Biochemist: The target is Peptidase M15 from Aquabacterium.

Target sequence: MNRLFLFLLLILPCHWAWAHEARTDALFEQWRTGREAQVQAFEAFLRGEQLSDVIPLAHLLRTASDWQRCRADPFEVPPPSNWPDVASTLRLVAELKRRQLLPPFEVHSAYRNPALNECAHGAEQSAHKTHFALDIVTAGDQSAWLASLCQFWRNEGQRWHMGLSRYSSGRIHIDTKRYRTWGNIGKAPLCAQ

Starting minibinder: FDDLDDTELDHYRSELLAIVRELGGDEYWREVARTISDAALRAFLRLAHGKDAHEVVRRIMRQ

Structural biologist: Every structure and outcome here is computed, and none rests on a measurement.

Biochemist: Does the D6->L + H11->M mutant gain or lose affinity compared with the starting sequence?

Structural biologist: It is predicted to lose a great deal. In the binder's first helix, D6 only grazes target S126 and A127, while H11 lies against target Y167 and W182 and hydrogen-bonds to W182. The mutant has no reliable placement on the target. A flexible methionine may be a poor substitute for a flat ring beside those aromatics, though D6->L could contribute.

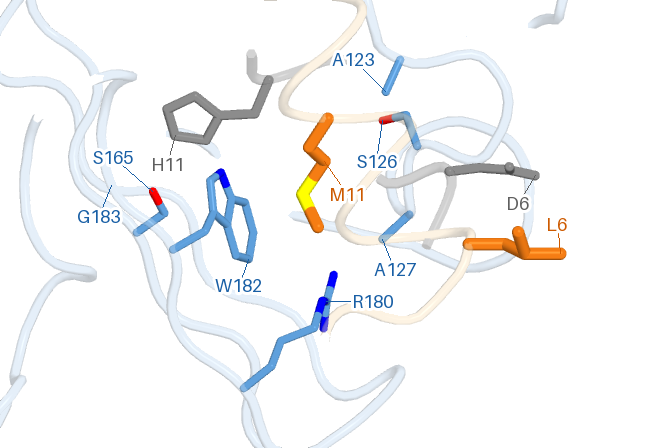
D6->L + H11->M near target S126, A127 and W182, with old side chains gray, new ones orange and target residues blue. In every panel, a dashed line is a polar contact in that particular model; the text follows the consensus of the predictions, so the two can differ.

Biochemist: Does I19->Y + R34->D improve recognition of the target?

Structural biologist: No, predicted recognition worsens sharply. Binder I19, in helix 1, lightly touches target I185, and R34, in helix 2, rests against target H121. No convincing complex emerges. Aspartate reverses the charge and may be too short to reach H121, while tyrosine could crowd the binder's own helices.

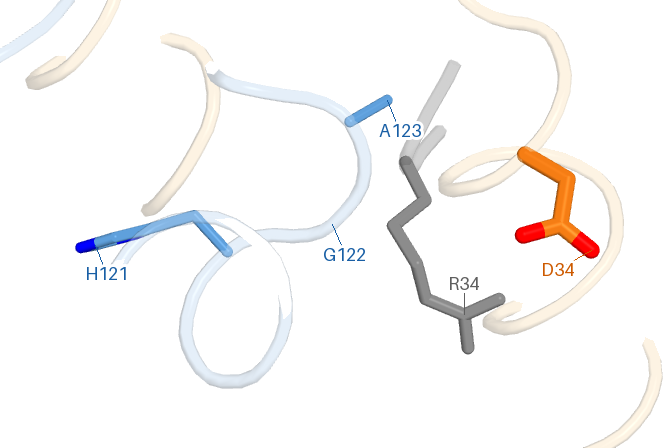
R34->D near target H121, G122 and A123, with the mutant overlaid on the parent's pose.

Biochemist: What is your best estimate of whether D3->E + F44->Y strengthens, weakens or preserves binding?

Structural biologist: It weakens it, by this estimate. Binder position 3, in the opening loop, skims target R178 either way, and position 44, in helix 3, stays against target I185. Elsewhere, binder H11 gains a hydrogen bond to target S165, Y12 loses contact with target N184, and E15 shifts from target N184 and the I185 backbone toward Y167 and S168. Tyrosine's hydroxyl may suit a nonpolar setting poorly, but the contacts give no clear cause.

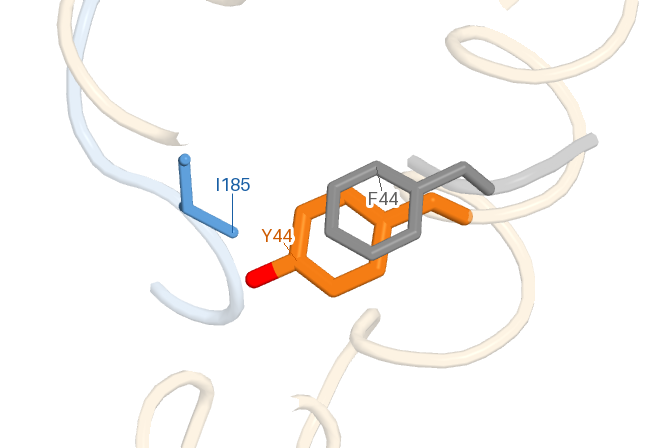
F44->Y beside target I185.

Biochemist: Would E8->N + F44->M be a gain or a loss for binding?

Structural biologist: A large predicted loss. Binder E8, in helix 1, forms salt bridges with target R178 and R180 and lies along R180 and W182, while F44 covers target I185. The mutant finds no dependable pose. Asparagine may be too short for that arginine and tryptophan surface, and methionine lacks the ring's broad face, so either could be responsible.

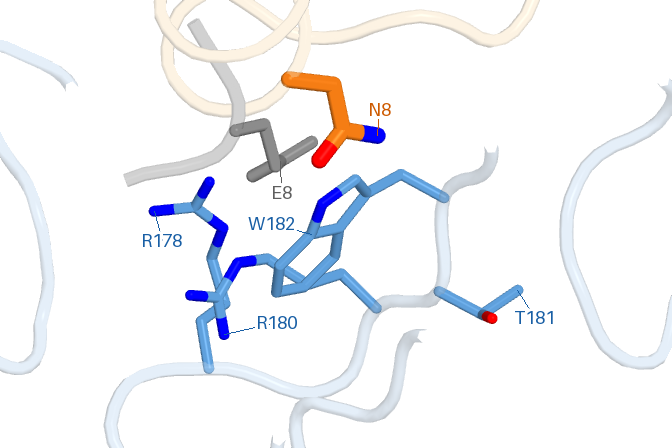
E8->N near target R178, R180 and W182.

Biochemist: Suppose H11->L + Y12->D were present. Would this become a poorer binder?

Structural biologist: Yes, a much poorer one in the prediction, with no settled pose. Both binder rings normally meet target W182. Y12 also extends along target G183, N184 and I185 and hydrogen-bonds to the G183 backbone. I infer that removing both rings strips away a central packing surface, with aspartate adding a charge that is costly to bury.

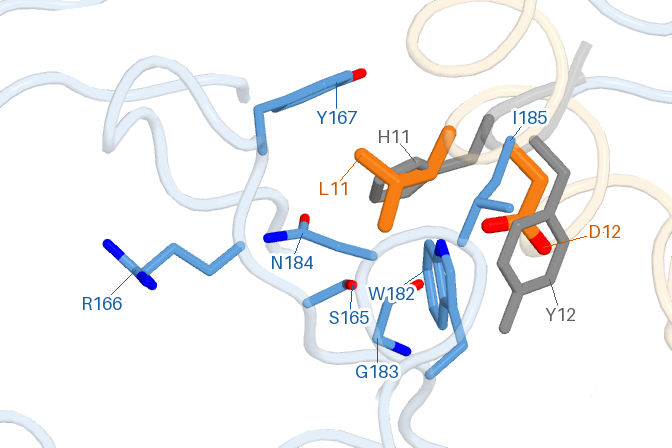
H11->L + Y12->D near target Y167, W182, G183 and I185.

Biochemist: Would R13->K + S14->D tighten or loosen the grip on the target?

Structural biologist: Neither, as modelled. These helix 1 positions have no consistent target contact in the parent sequence. K13 now brushes target A123, and D14 forms a salt bridge with target R171. An exposed ion pair may barely repay the cost of displacing water. The parent sequence stays.

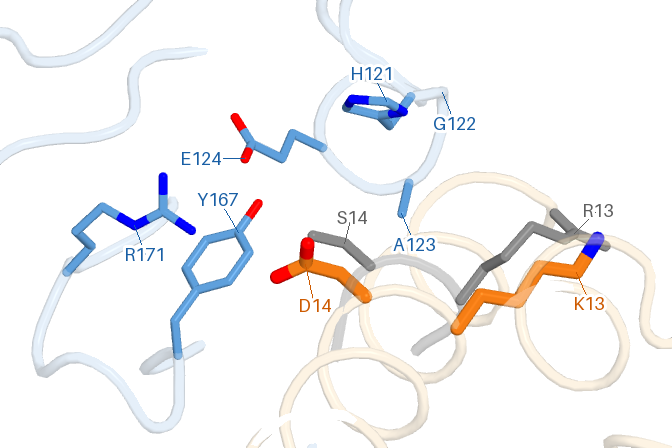
R13->K + S14->D near target A123 and R171.

Biochemist: Does the D5->E + A48->K mutant gain or lose affinity?

Structural biologist: It loses heavily in the prediction. Binder D5, in the opening loop, forms salt bridges with target K177, R178 and R180. A48, in helix 3, just reaches target I185 and G186. The mutant cannot be placed with confidence. Glutamate keeps the charge but may misplace it, and lysine may be too bulky where alanine fits.

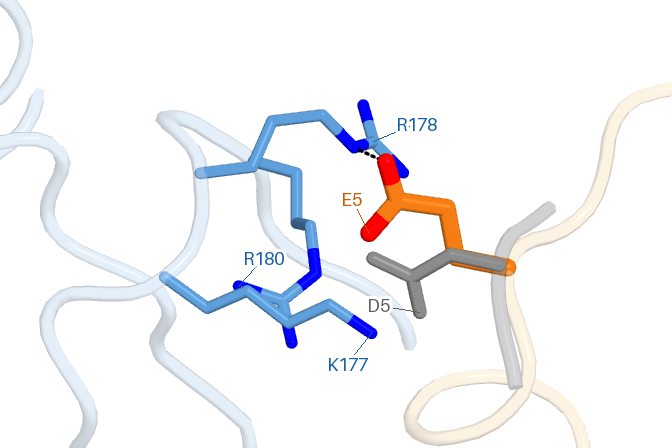
D5->E near target K177, R178 and R180.

Biochemist: Does E8->Q + H49->D improve recognition?

Structural biologist: Yes, predicted recognition improves, and this becomes the parent sequence. Binder Q8 gives up the salt bridges but hydrogen-bonds to target R178 and still lies along R180 and W182. Unlike asparagine, glutamine keeps glutamate's length, suggesting that reach matters more than charge here. Binder loop position 49 only grazes target G186, before and after. Binder H11 gains a hydrogen bond to target S165, and E15 turns toward target Y167 and S168. Those shifts also appear in the weaker D3->E + F44->Y mutant, so they cannot alone explain the gain, and neither mutation can take sole credit.

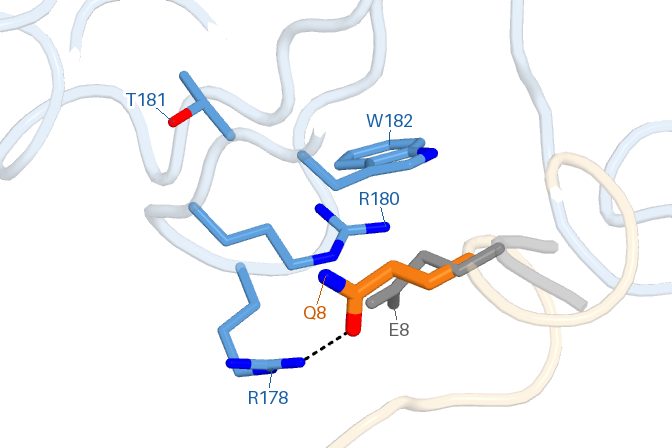
E8->Q near target R178, R180 and W182.

Biochemist: Would you estimate that L17->K + A48->S strengthens, weakens or preserves binding?

Structural biologist: It is predicted to weaken it. Binder position 17, in helix 1, swaps a faint contact with target H121 for one with A120, and S48 stays at the edge of target I185 and G186. Binder E15 loses target Y167 and its hydrogen bonds to S168, returning to N184 and the I185 backbone. That rearrangement may matter, as may replacing two nonpolar side chains with polar ones.

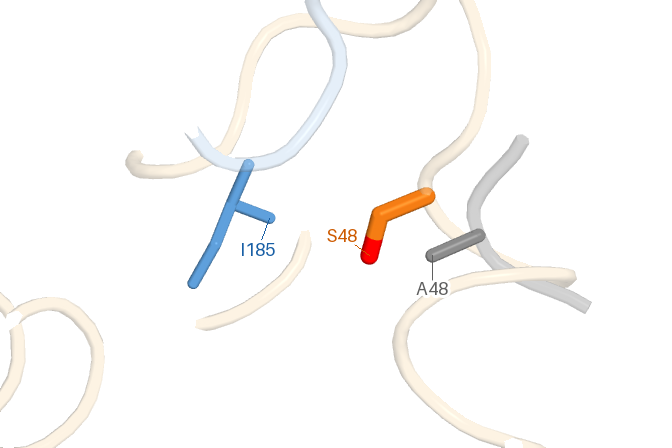
A48->S beside target I185.

Biochemist: Would I19->E + L45->I be a gain or a loss?

Structural biologist: A severe loss, computationally, leaving no trustworthy pose. Binder L45, in helix 3, presses on target I185, and I19 sits at that residue's fringe. Glutamate brings charge into a nonpolar cluster, while isoleucine branches closer to the backbone than leucine. Either might spoil the fit around I185.

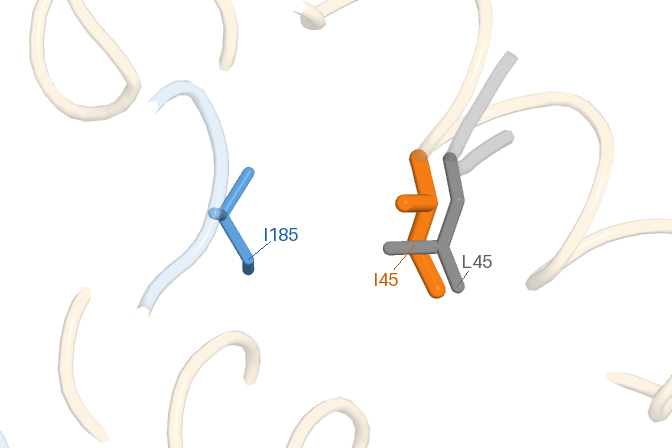
L45->I beside target I185.

Biochemist: Suppose we had E31->R + A40->G. Would that make a poorer binder?

Structural biologist: Yes, a poorer one is expected. Neither binder position makes lasting contact with the target, before or after, so the contacts do not explain it. Glycine may destabilize helix 3, or the charge reversal may disturb helix 2.

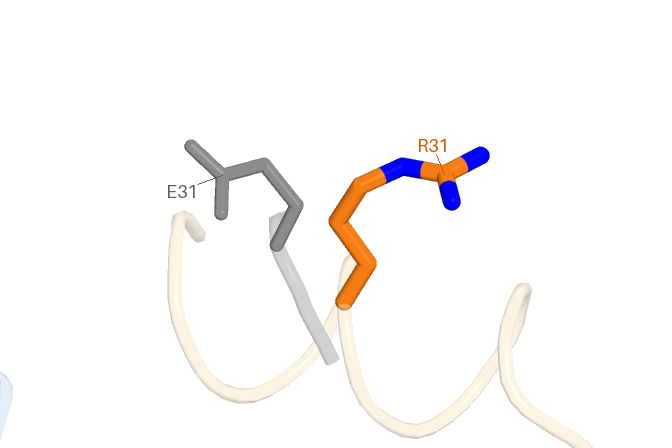
E31->R, with no target residue near enough to be drawn.

Biochemist: Would R13->V + E15->D tighten or loosen the grip?

Structural biologist: Loosen it greatly, the prediction says. In the current parent sequence, R13 rests on target A123, a contact valine loses. Binder E15, in helix 1, lies against target Y167, S168 and I185 and hydrogen-bonds to the side chain and backbone of S168. D15 reaches only I185, touching it and bonding to its backbone. Aspartate seems too short to span this site, although valine, a weaker helix former, may share the blame.

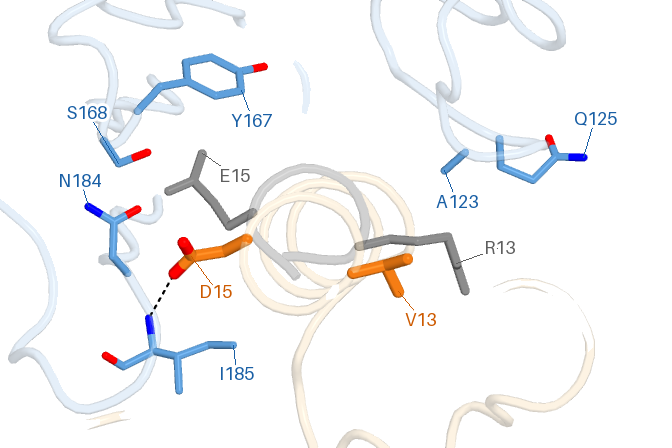
R13->V + E15->D near target A123, Y167, S168 and I185.

Biochemist: Does the D10->E + E15->R mutant gain or lose affinity?

Structural biologist: It loses much of its predicted affinity, and its placement is uncertain. In this parent sequence, helix 1 residue D10 touches target A123, Q125 and S126, hydrogen-bonding to the backbone of the latter two. Glutamate could overshoot those partners. At position 15, arginine is bulkier, opposite in charge and unable to accept hydrogen bonds as glutamate does, which plausibly disrupts the fit at target S168.

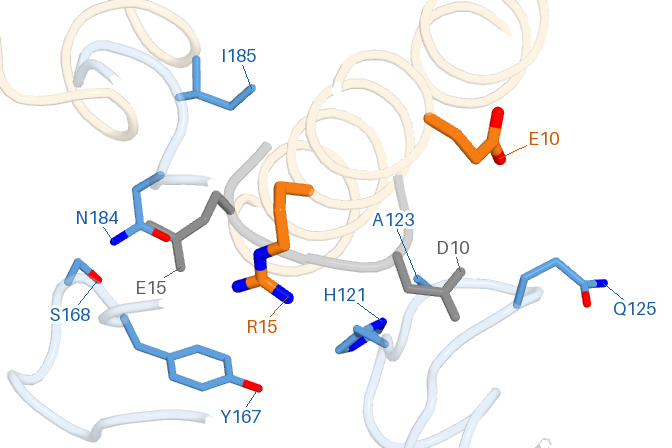
D10->E + E15->R near target A123, Q125, Y167 and S168.

Biochemist: Does H11->F + E22->D improve recognition?

Structural biologist: Yes, recognition is predicted to improve, making this the parent sequence. Binder F11 gives up histidine's hydrogen bonds to target S165 and W182, but nestles against S165, R166, Y167, W182 and N184. Binder E15 adds packing and a hydrogen bond with target N184, while T7 leaves target W182. Position 22, in helix 1, remains clear of the target. A larger nonpolar ring probably fills this site better, consistent with the losses in mutants carrying methionine or leucine here, though H11->F never appears without E22->D.

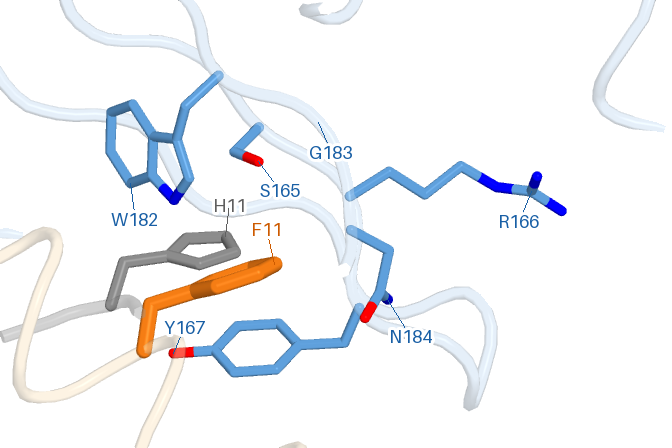
H11->F among target S165, R166, Y167, W182 and N184.

Biochemist: By your estimate, does D10->E + F44->Q strengthen, weaken or preserve binding?

Structural biologist: It weakens it greatly, by this estimate. Binder D10 touches target A123 in the present parent sequence. E10 keeps that, adds a salt bridge to target R112, and contacts and hydrogen-bonds to S126. Binder Q44, however, loses target I185. The added polar contacts apparently cannot offset losing phenylalanine's nonpolar surface, although both mutants carrying E10 fare badly, so that mutation may itself be costly.

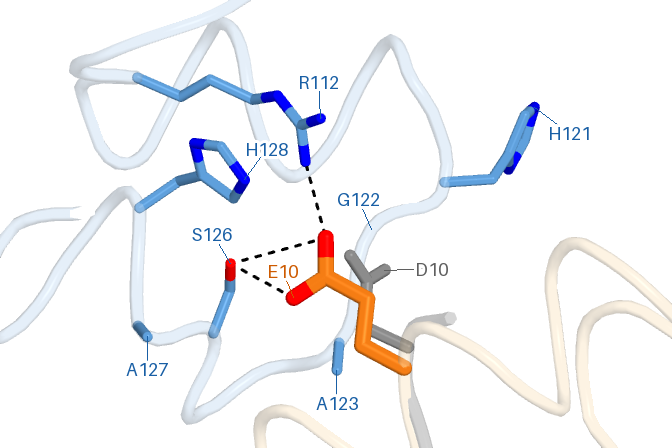
D10->E near target R112, A123 and S126.

Biochemist: Which sequence is best overall?

Structural biologist: The one carrying E8->Q + H11->F + E22->D + H49->D, which has a confidently modelled interface and is predicted to be far better than the start.

Final minibinder: FDDLDDTQLDFYRSELLAIVRDLGGDEYWREVARTISDAALRAFLRLADGKDAHEVVRRIMRQ

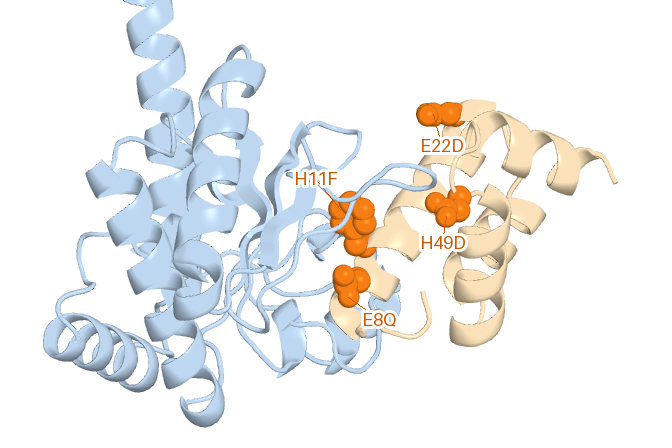
The whole final complex, with the target pale blue, the binder pale orange and side chains that differ from the start as orange spheres.

Biochemist: What does this target want from a binder?

Structural biologist: The predictions favor aromatic rings at binder positions 11 and 12, with phenylalanine against target Y167 and W182, and tyrosine along W182 through I185. They favor a nonpolar cluster of binder F44, L45 and A53 around target I185, with G50 bonding backbone to backbone with target G186.

Polar side chains seem to need the proper reach: binder D5 for target R178 and R180, Q8 for R178, E15 for S168 and N184, and R34 for H121.

Because the mutations come in pairs, individual preferences remain inferences. Still, the predictions argue against removing the rings at 11 and 12, shortening 8 or 15, reversing the charge at 15 or 34, lengthening 5 or 10, and replacing F44 or the nonpolar residues at 19, 45 and 48. An extra salt bridge at the rim is no guarantee of better predicted binding.